Scientist: The target is a rhodanese-like domain-containing protein from Paraburkholderia: MYRFEDYDLIIDARSEREYAVDHIPGAINLPVVSNDEYAEVGTLHRTDKMRAYLIGVSYSLKNISRHLDTVIAGRPRHGRVLVYCFRGGKRSRLWFDALDTIGYEVDRLPGGWKGYRRWVNEQLRKLPREFSYVVLSGSTGCGKTRLLDQLEAVGAQVLNLEGARVSPGLGYWCDTWYPAADAEIL

The starting design is a 66-residue minibinder: SSLPIVIVVPSIDDEEDVEGEFEVKDGDETYYLAILVENKIDEDGRKYQKVLILDSNGRLTIIKVQ

Co-folded model of the target and the binder:
């Protein structure tokens, strides 16, 4: 179990504009696209979504390479890293893959900035609640279905990610490249 | 005592990362959870899953599954 302060480095992969509005305390901004690149990709997305995606990934790979050379290269190599973007989507995934390939201990933030903001809003309105978790893994079968039915019958809450994909609700494939519109949702 | 939240993850052989947002209840209150399941390979080349859970307290829980 981790808190944000347990990370030696928190990377905000969002645009400079998004970061300047608000960000996770202690995060540094290493954007996968600049403000200008973000605007270009957003404009192109209205007329050619696949081209916009290609250009956005191309910019992201170039910018990540530069950030590795200019910022990451000067830092301790044994630190724990957290990476986030607006949703838990593809911008933080590209950063994650780069750092993971290099050998850093790196995590992505579930729900991204949007999830963090929802948490902050709930802290202002609800009593804190600590939950415990049990993870069920393995092949599907009638035994597993029976177990889940029995768990629900005794009142356990079951969250099923089996058969799920990258959810459109967390990161519609085009939405990961248009964070300005999403960043104004607070 | 309250029952744990049961999280059902895809087979490790599917190799696809998945994520979801969920509402869970405790009494009259509804709480938000964001969950990410990452498929990873350890230093010995063995597959495992990392389950990351962001809860309403801003706590990030990480569970390894083999």
């Amino acid at each position: 179990m981790y808190r944000f302060e347990d990370y030696d480095l928190i990377i905000d992969a969002r645009s400079e504009r998004e970061y300047a509005v608000d960000h996770i305390p202690g995060a540094i901004n290493l954007p996968v696209v600049s403000n200008d690149e973000y605007a270009e990709v957003g404009t192109l997305h209205r007329t050619d979504k696949m081209r916009a995606y290609l250009i956005g990934v191309s910019y992201s790979l170039k910018n990540i390479s530069r950030h590795l050379d200019t910022v990451i290269a000067g830092r301790p190599r044994h630190g724990r890293v957290l990476v986030y973007c607006f949703r838990g989507g593809k911008r933080s995934r590209l950063w994650f893959d780069a750092l993971d390939t290099i050998g850093y201990e790196v995590d992505r933030l579930p729900g991204g900035w949007k999830g963090y903001r929802r948490w902050v809003n709930e802290q202002l309105r609800k009593l804190p609640r600590e939950f415990s978790y049990v993870v069920l893994s393995g092949s599907t079968g009638c035994g597993k279905t029976r177990l889940l039915d029995q768990l629900e019958a005794v009142g356990a809450q079951v969250l099923n990610l089996e058969g799920a994909r990258v959810s459109p609700g967390l990161g519609y494939w085009c939405d990961t490249w248009y964070p300005a519109a999403d960043a104004e949702i607070l | 005592s309250s029952l744990p939240i049961v999280i059902v993850v895809p087979s490790i052989d599917d190799e696809e990362d998945v994520e979801g947002e969920f509402e869970v209840k405790d009494g009259d209150e509804t709480y938000y959870l964001a969950i990410l399941v990452e498929n990873k390979i350890d230093e010995d080349g063995r597959k495992y899953q990392k389950v990351l859970i962001l809860d309403s307290n801003g706590r990030l829980t990480i569970i390894k599954v083999q």

How does it sit?

Colleague: Its first strand slots between two target strands, pairing through backbone hydrogen bonds with Ser132 to Leu136 and Gln157 to Leu161. Other binder strands cover the target's Pro110, Phe131 and Tyr133, with salt bridges nearby. All structures and outcomes here are computed predictions, untested by experiment.

Scientist: Taking that as the reference, what does Ile5Val+Leu54Phe do?

Colleague: It gives a better predicted binder and becomes the reference. Val5 keeps the isoleucine's contacts. Leu54 touched only the target's Leu109 and Pro110, whereas phenylalanine also reaches Phe4, Gly115, Tyr116 and Trp119. Filling that aromatic patch plausibly helps, though neither substitution appears alone.

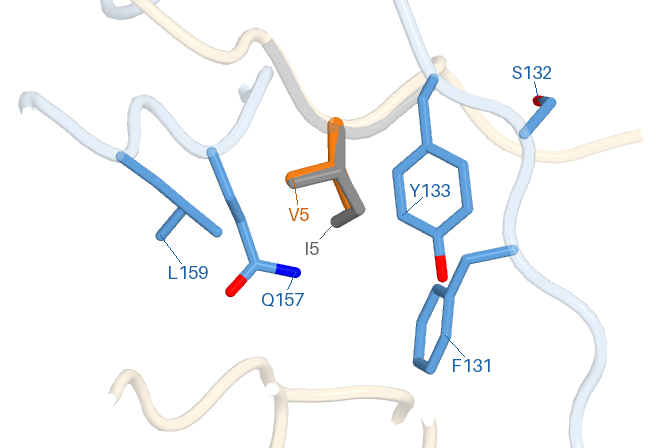
Ile5Val near the target's Phe131, Tyr133 and Leu159, with the old side chain gray, the new one orange and target residues blue. In every panel, a dashed line is a polar contact in that particular model; the discussion ignores those that don't recur across predictions.

Scientist: And Leu3Phe+Leu36Tyr+Glu38Asn?

Colleague: That mutant is a poorer predicted binder. Phe3 finds no new partners. Tyr36 adds a hydrogen bond to the target's Arg108, but neutral Asn38 cannot keep the glutamate's salt bridge to it. The binder's Glu19 replaces Asp17 at that arginine, so a net loss of charge pairing may matter.

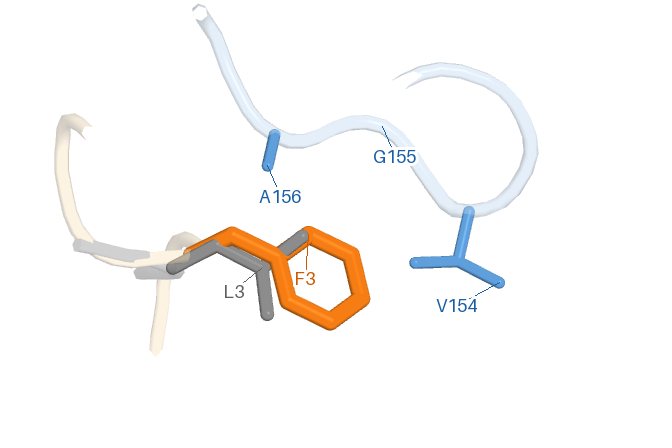
Leu3Phe beside the target's Val154, Gly155 and Ala156.

Scientist: What about Asp26Glu+Leu52Lys?

Colleague: The predicted binder is far poorer. Glu26 retains the bridge to the target's Arg129, and Lys52 gains one to Asp107, while the binder's Lys50 loses its hydrogen bond to Val106. Perhaps a second lysine crowds this spot, but the contacts hardly explain so large a drop.

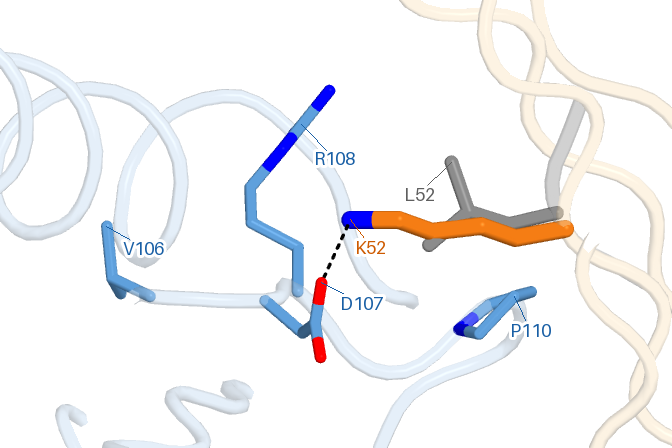
Leu52Lys near the target's Asp107, Arg108 and Pro110.

Scientist: How does Ser2Tyr+Ile35Leu fare?

Colleague: It makes a poorer predicted binder. Ser2 hydrogen-bonded to the target's Arg129, which tyrosine only grazes. Leu35 adds Leu159 to its contact with Leu161, but the binder's Gln49 and Lys50 lose hydrogen bonds. The polar losses may outweigh the extra packing.

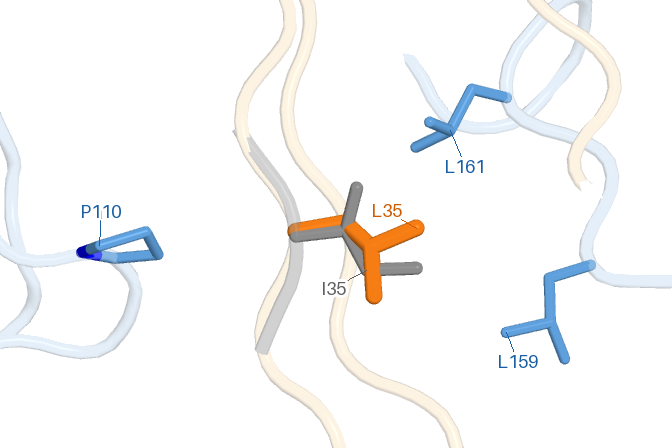
Ile35Leu beside the target's Pro110, Leu159 and Leu161.

Scientist: Take Asp26Glu+Glu29Met.

Colleague: This is a much poorer predicted binder, with no reliable placement on the target. In the reference, Asp26 pairs with the target's Arg129 and Glu29 lies against Lys126. Methionine removes an acid from that basic edge, which might contribute, but there are no trustworthy new contacts to inspect.

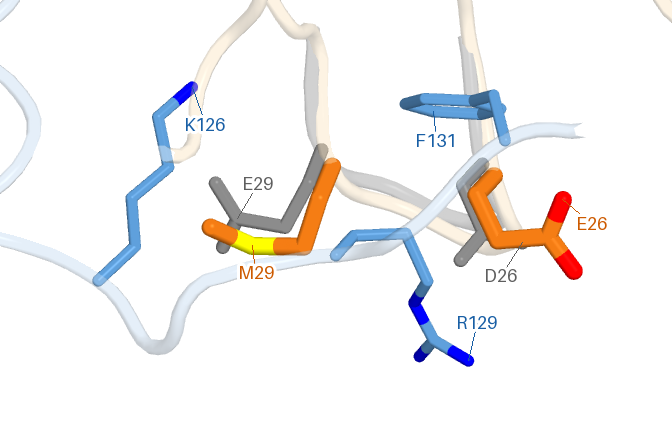
Asp26Glu+Glu29Met with the target's Lys126, Arg129 and Phe131.

Scientist: What happens with Ser2Asp+Pro4Lys+Arg59Asn?

Colleague: We get a better predicted binder, and a new reference. Proline has no backbone NH to donate; Lys4 does, and pairs with the target's Gln157. The binder's tip rearranges, with Asp2 against Glu130 and Phe131, and Leu3 leaving Val154 to Ala156 to pair with Glu130's backbone. Asn59 gives up a bridge to Glu130 but hydrogen-bonds to the target's Arg3, replacing a like-charge encounter. Longer strand pairing and less repulsion could both help.

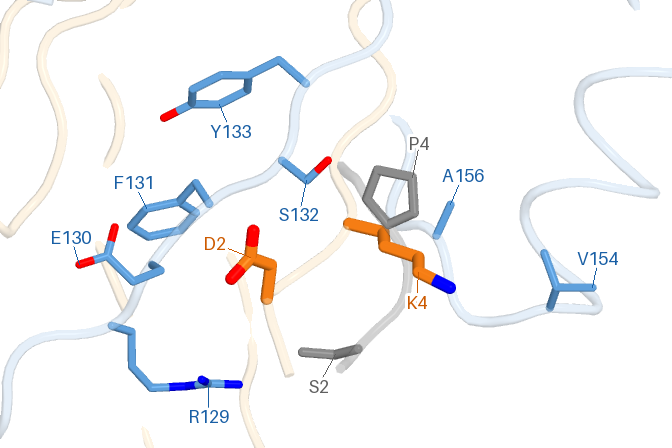
Pro4Lys and Ser2Asp near the target's Arg129 to Tyr133, Val154 and Ala156.

Scientist: And Val8Leu+Glu21Asp?

Colleague: It is a far poorer predicted binder, and its position becomes uncertain. Glu21 had little contact with the target, but Val8 packed against Leu148, Asn160 and Glu162 while pairing with Leu159 and Leu161. Leucine is bulkier and less inclined to form strands, so I suspect it fits badly there.

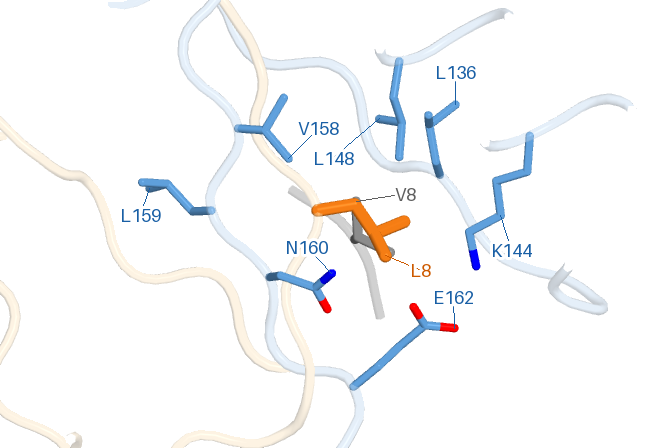
Val8Leu laid onto the reference pose, among the target's Leu136, Leu148, Asn160 and Glu162.

Scientist: What does Val8Ala+Tyr31Phe give?

Colleague: A poorer predicted binder. Ala8 preserves the backbone pairing but no longer reaches the target's Glu162, and may underfill the space. Phe31 keeps the tyrosine's packing but, lacking a hydroxyl, loses the hydrogen bond to the backbone of the target's Leu127. Either could contribute.

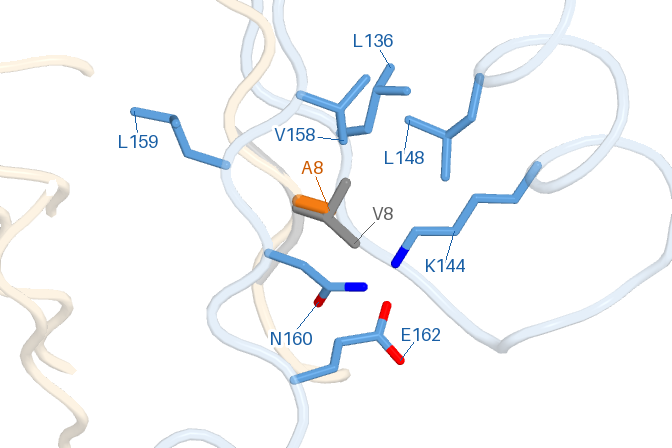
Val8Ala near the target's Leu148, Asn160 and Glu162.

Scientist: How about Leu33Trp+Gly58Asn?

Colleague: The result is a poorer predicted binder. Trp33 extends the leucine's contact with the target's Phe131 to Tyr133 and Leu159, while position 58 stays marginal. However, the binder's Ser1 and Asp2 lose their hold on Arg129 to Phe131. The large ring may gain packing at the tip's expense.

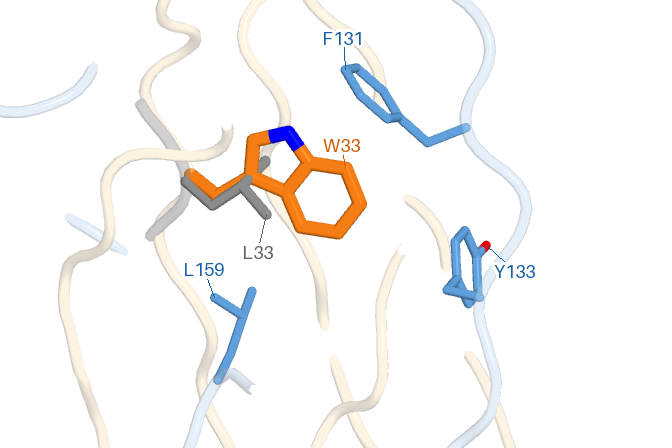
Leu33Trp beside the target's Phe131, Tyr133 and Leu159.

Scientist: Consider Asp26Ser+Phe54Asp.

Colleague: That yields a much poorer predicted binder. Ser26 reduces the salt bridge with the target's Arg129 to a hydrogen bond. Asp54 bonds to the Gly111 backbone but abandons Phe4, Gly115, Tyr116 and Trp119. Putting a charge where a ring covered hydrophobic surface is probably costly, though the lost bridge may share the blame.

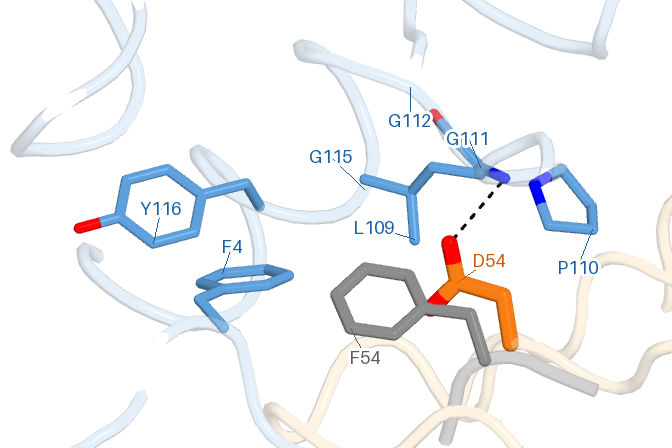
Phe54Asp near the target's Phe4, Leu109, Pro110, Gly111 and Tyr116.

Scientist: And Glu23Leu+Tyr31Phe+Ile53Leu?

Colleague: As a predicted binder it is about level, so the reference stays. Position 23 remains peripheral, and Leu53 still lies on the target's Tyr133. Phe31 loses the Leu127 hydrogen bond and the Phe131 contact, yet holds Lys126 and Arg129. The hydroxyl therefore looks dispensable, which points toward Ala8 in the earlier mutant with Phe31.

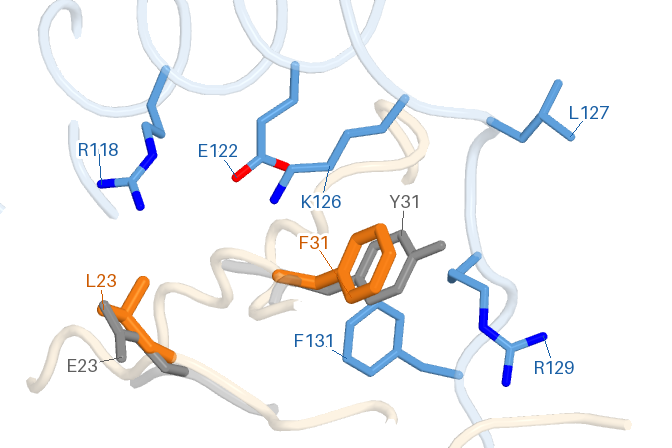
Tyr31Phe and Glu23Leu with the target's Arg118, Lys126, Leu127, Arg129 and Phe131.

Scientist: What is the effect of Leu3Tyr+Asp17Asn?

Colleague: The mutant is a far poorer predicted binder. Tyr3 gains a hydrogen bond to the target's Gln157 but loses backbone pairing with Glu130. Asn17 forfeits the aspartate's bridges to both Arg93 and Arg108. An amide matches a carboxylate's shape without its charge, which this arginine pair probably needs.

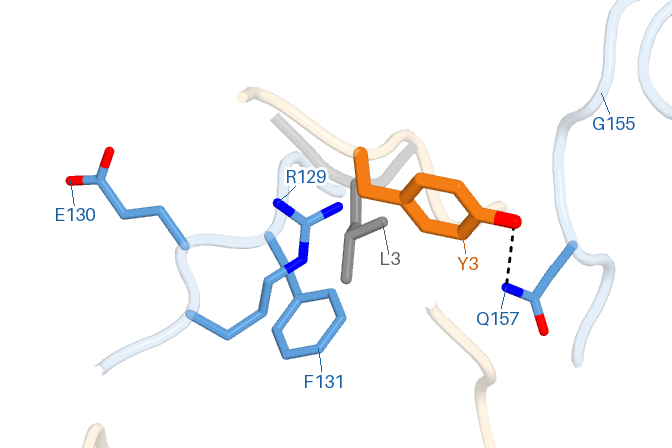
Leu3Tyr near the target's Arg129, Glu130, Phe131 and Gln157.

Scientist: What about Ile7Asn+Leu36Tyr?

Colleague: It is a much poorer predicted binder, without a dependable docking position. Ile7 packed on the target's Tyr133 and paired with Val134 and Leu136, while Leu36 covered Arg108 and Pro110. An earlier mutant with Tyr36 still docked, so polar asparagine in the middle of the inserted strand is the likelier cause.

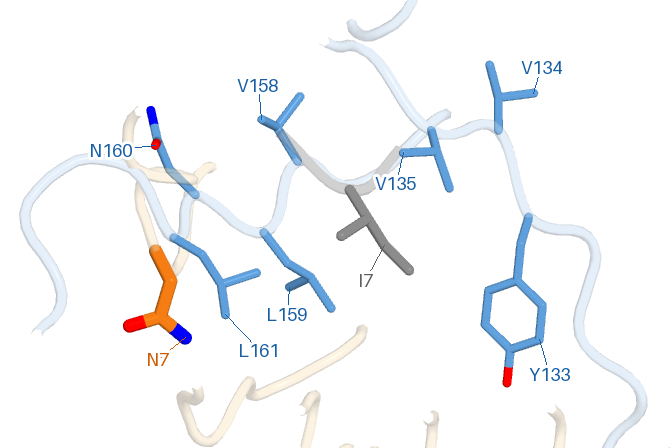
Ile7Asn laid onto the reference pose, near the target's Tyr133, Val135, Leu159 and Leu161.

Scientist: How does Tyr31Lys+Gln49Asn compare?

Colleague: Far poorer as a predicted binder. Lys31 leaves the target's Lys126, Arg129 and Phe131, touching only Arg125, and the shorter Asn49 loses its hydrogen bond to Ser137. Since phenylalanine can be tolerated at 31, the ring seems to matter, and a positive charge is likely unwelcome among these basic residues.

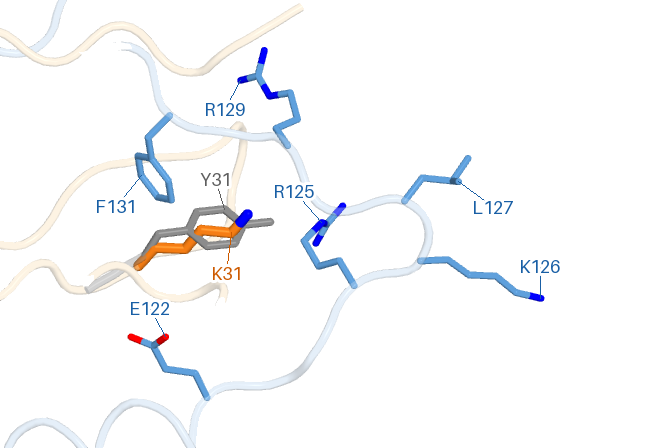
Tyr31Lys with the target's Arg125, Lys126, Arg129 and Phe131.

Scientist: And Val6Ile+Asp26Glu+Gly58Ser?

Colleague: That is a poorer predicted binder. Ile6 adds the target's Val134 and Ala156 to the valine's contacts, Ser58 meets Trp119, and Glu26 still bridges to Arg129. But the binder's Tyr31 loses Lys126 and Leu127, and Phe54 loses Gly115. The larger side chains may displace other contacts, though the cause is unclear.

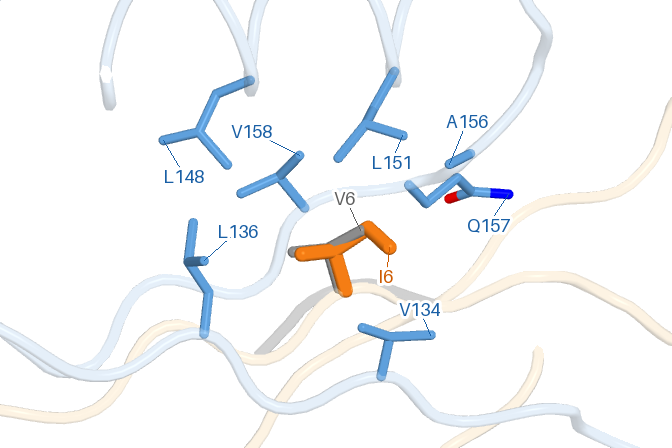
Val6Ile among the target's Val134, Leu136, Leu151, Ala156 and Val158.

Scientist: What does Lys4Asp+Asn59Arg do?

Colleague: It produces a far poorer predicted binder. Asp4 keeps backbone pairing with the target's Gln157 but loses Ala156. Arg59 recovers its bridge to Glu130 while losing Met1 and the hydrogen bond to Arg3. The binder's Asp2 and Leu3 also shed contacts, suggesting a loosened tip; aspartate's weak preference for strands could contribute.

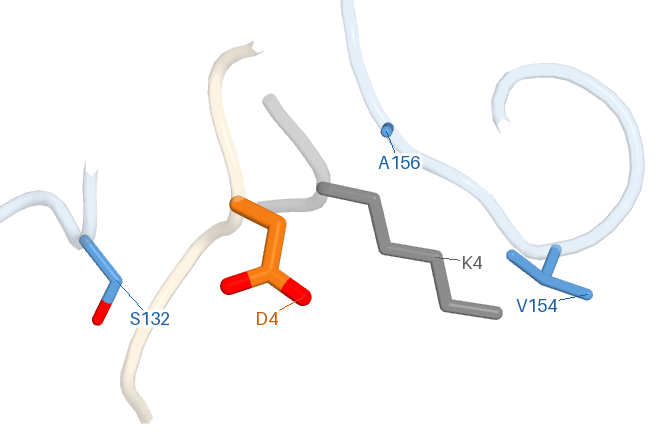
Lys4Asp near the target's Ser132, Val154 and Ala156.

Scientist: Take Leu3Ser+Glu19Ile+Lys40Asn.

Colleague: The predicted binder is much poorer, and cannot be placed with confidence. Leu3 packed on the target's Arg129 and Phe131, Glu19 hydrogen-bonded to the Gly89 backbone, and Lys40 bridged to Asp100. Each replacement removes the chemistry behind one of those contacts, so none can be singled out.

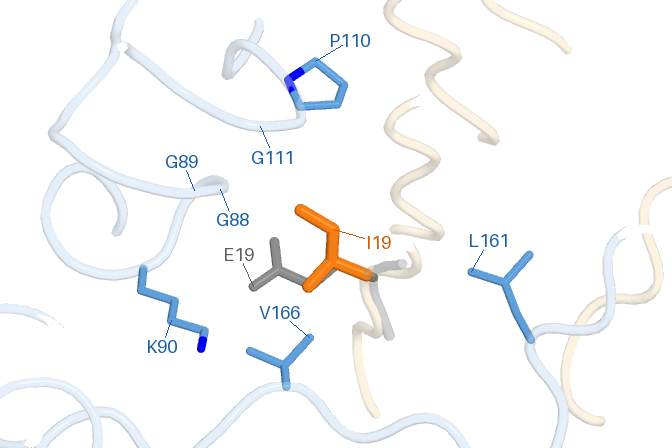
Glu19Ile laid onto the reference pose, near the target's Gly89, Lys90 and Val166.

Scientist: And Ala34Asp+Leu52Thr?

Colleague: This mutant is a better predicted binder and becomes the reference. Ala34 touched only the target's Pro110; aspartate adds Gly111 and a salt bridge to Arg118, which the binder's Glu21 now also contacts. Thr52 keeps Pro110 but releases Asp107. The new charge pair may help, as may a small, strand-friendly threonine, but their effects are not separated.

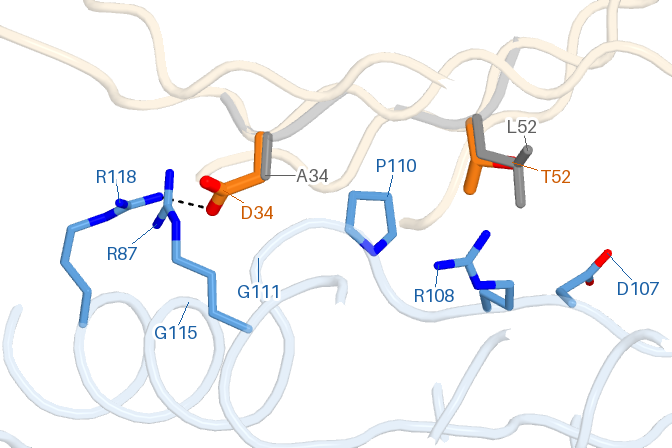
Ala34Asp+Leu52Thr with the target's Asp107, Pro110, Gly111 and Arg118.

Scientist: Which design is best overall?

Colleague: That one, carrying Ser2Asp+Pro4Lys+Ile5Val+Ala34Asp+Leu52Thr+Leu54Phe+Arg59Asn. It is a far better predicted binder than the start, with a confidently modelled interface.

Its sequence is: SDLKVVIVVPSIDDEEDVEGEFEVKDGDETYYLDILVENKIDEDGRKYQKVTIFDSNGNLTIIKVQ

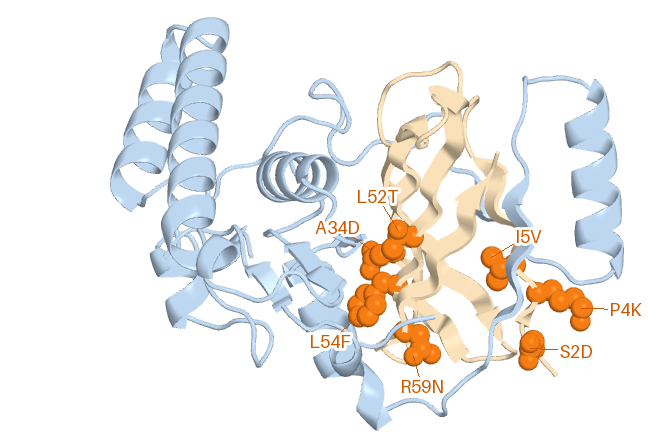
The final complex, with the target pale blue, the binder pale orange and side chains that differ from the start as orange spheres.

Scientist: So what does this target want from a binder?

Colleague: The predictions favor a strand paired along both edges, with leucine at binder position 3, lysine rather than proline or aspartate at 4, and compact, beta-branched hydrophobic residues from 5 to 9. They favor aromatic rings at 54, against the target's Phe4 and Trp119, and at 31, against Lys126 and Arg129.

Around that core, they favor binder acids facing target arginines: Asp17 at Arg93 and Arg108, Glu38 at Arg108, Asp26 at Arg129, and Asp34 and Glu21 at Arg118. The binder's Lys40 and Lys50 meet the target's Asp100 and Asp107, and neutral Asn59 suits its Arg3.

They disfavor polar residues in the strand's middle, resizing Val8, charges at 31, 52 or 54, and added bulk that disturbs existing contacts. Because the substitutions come in groups, these preferences remain inferences.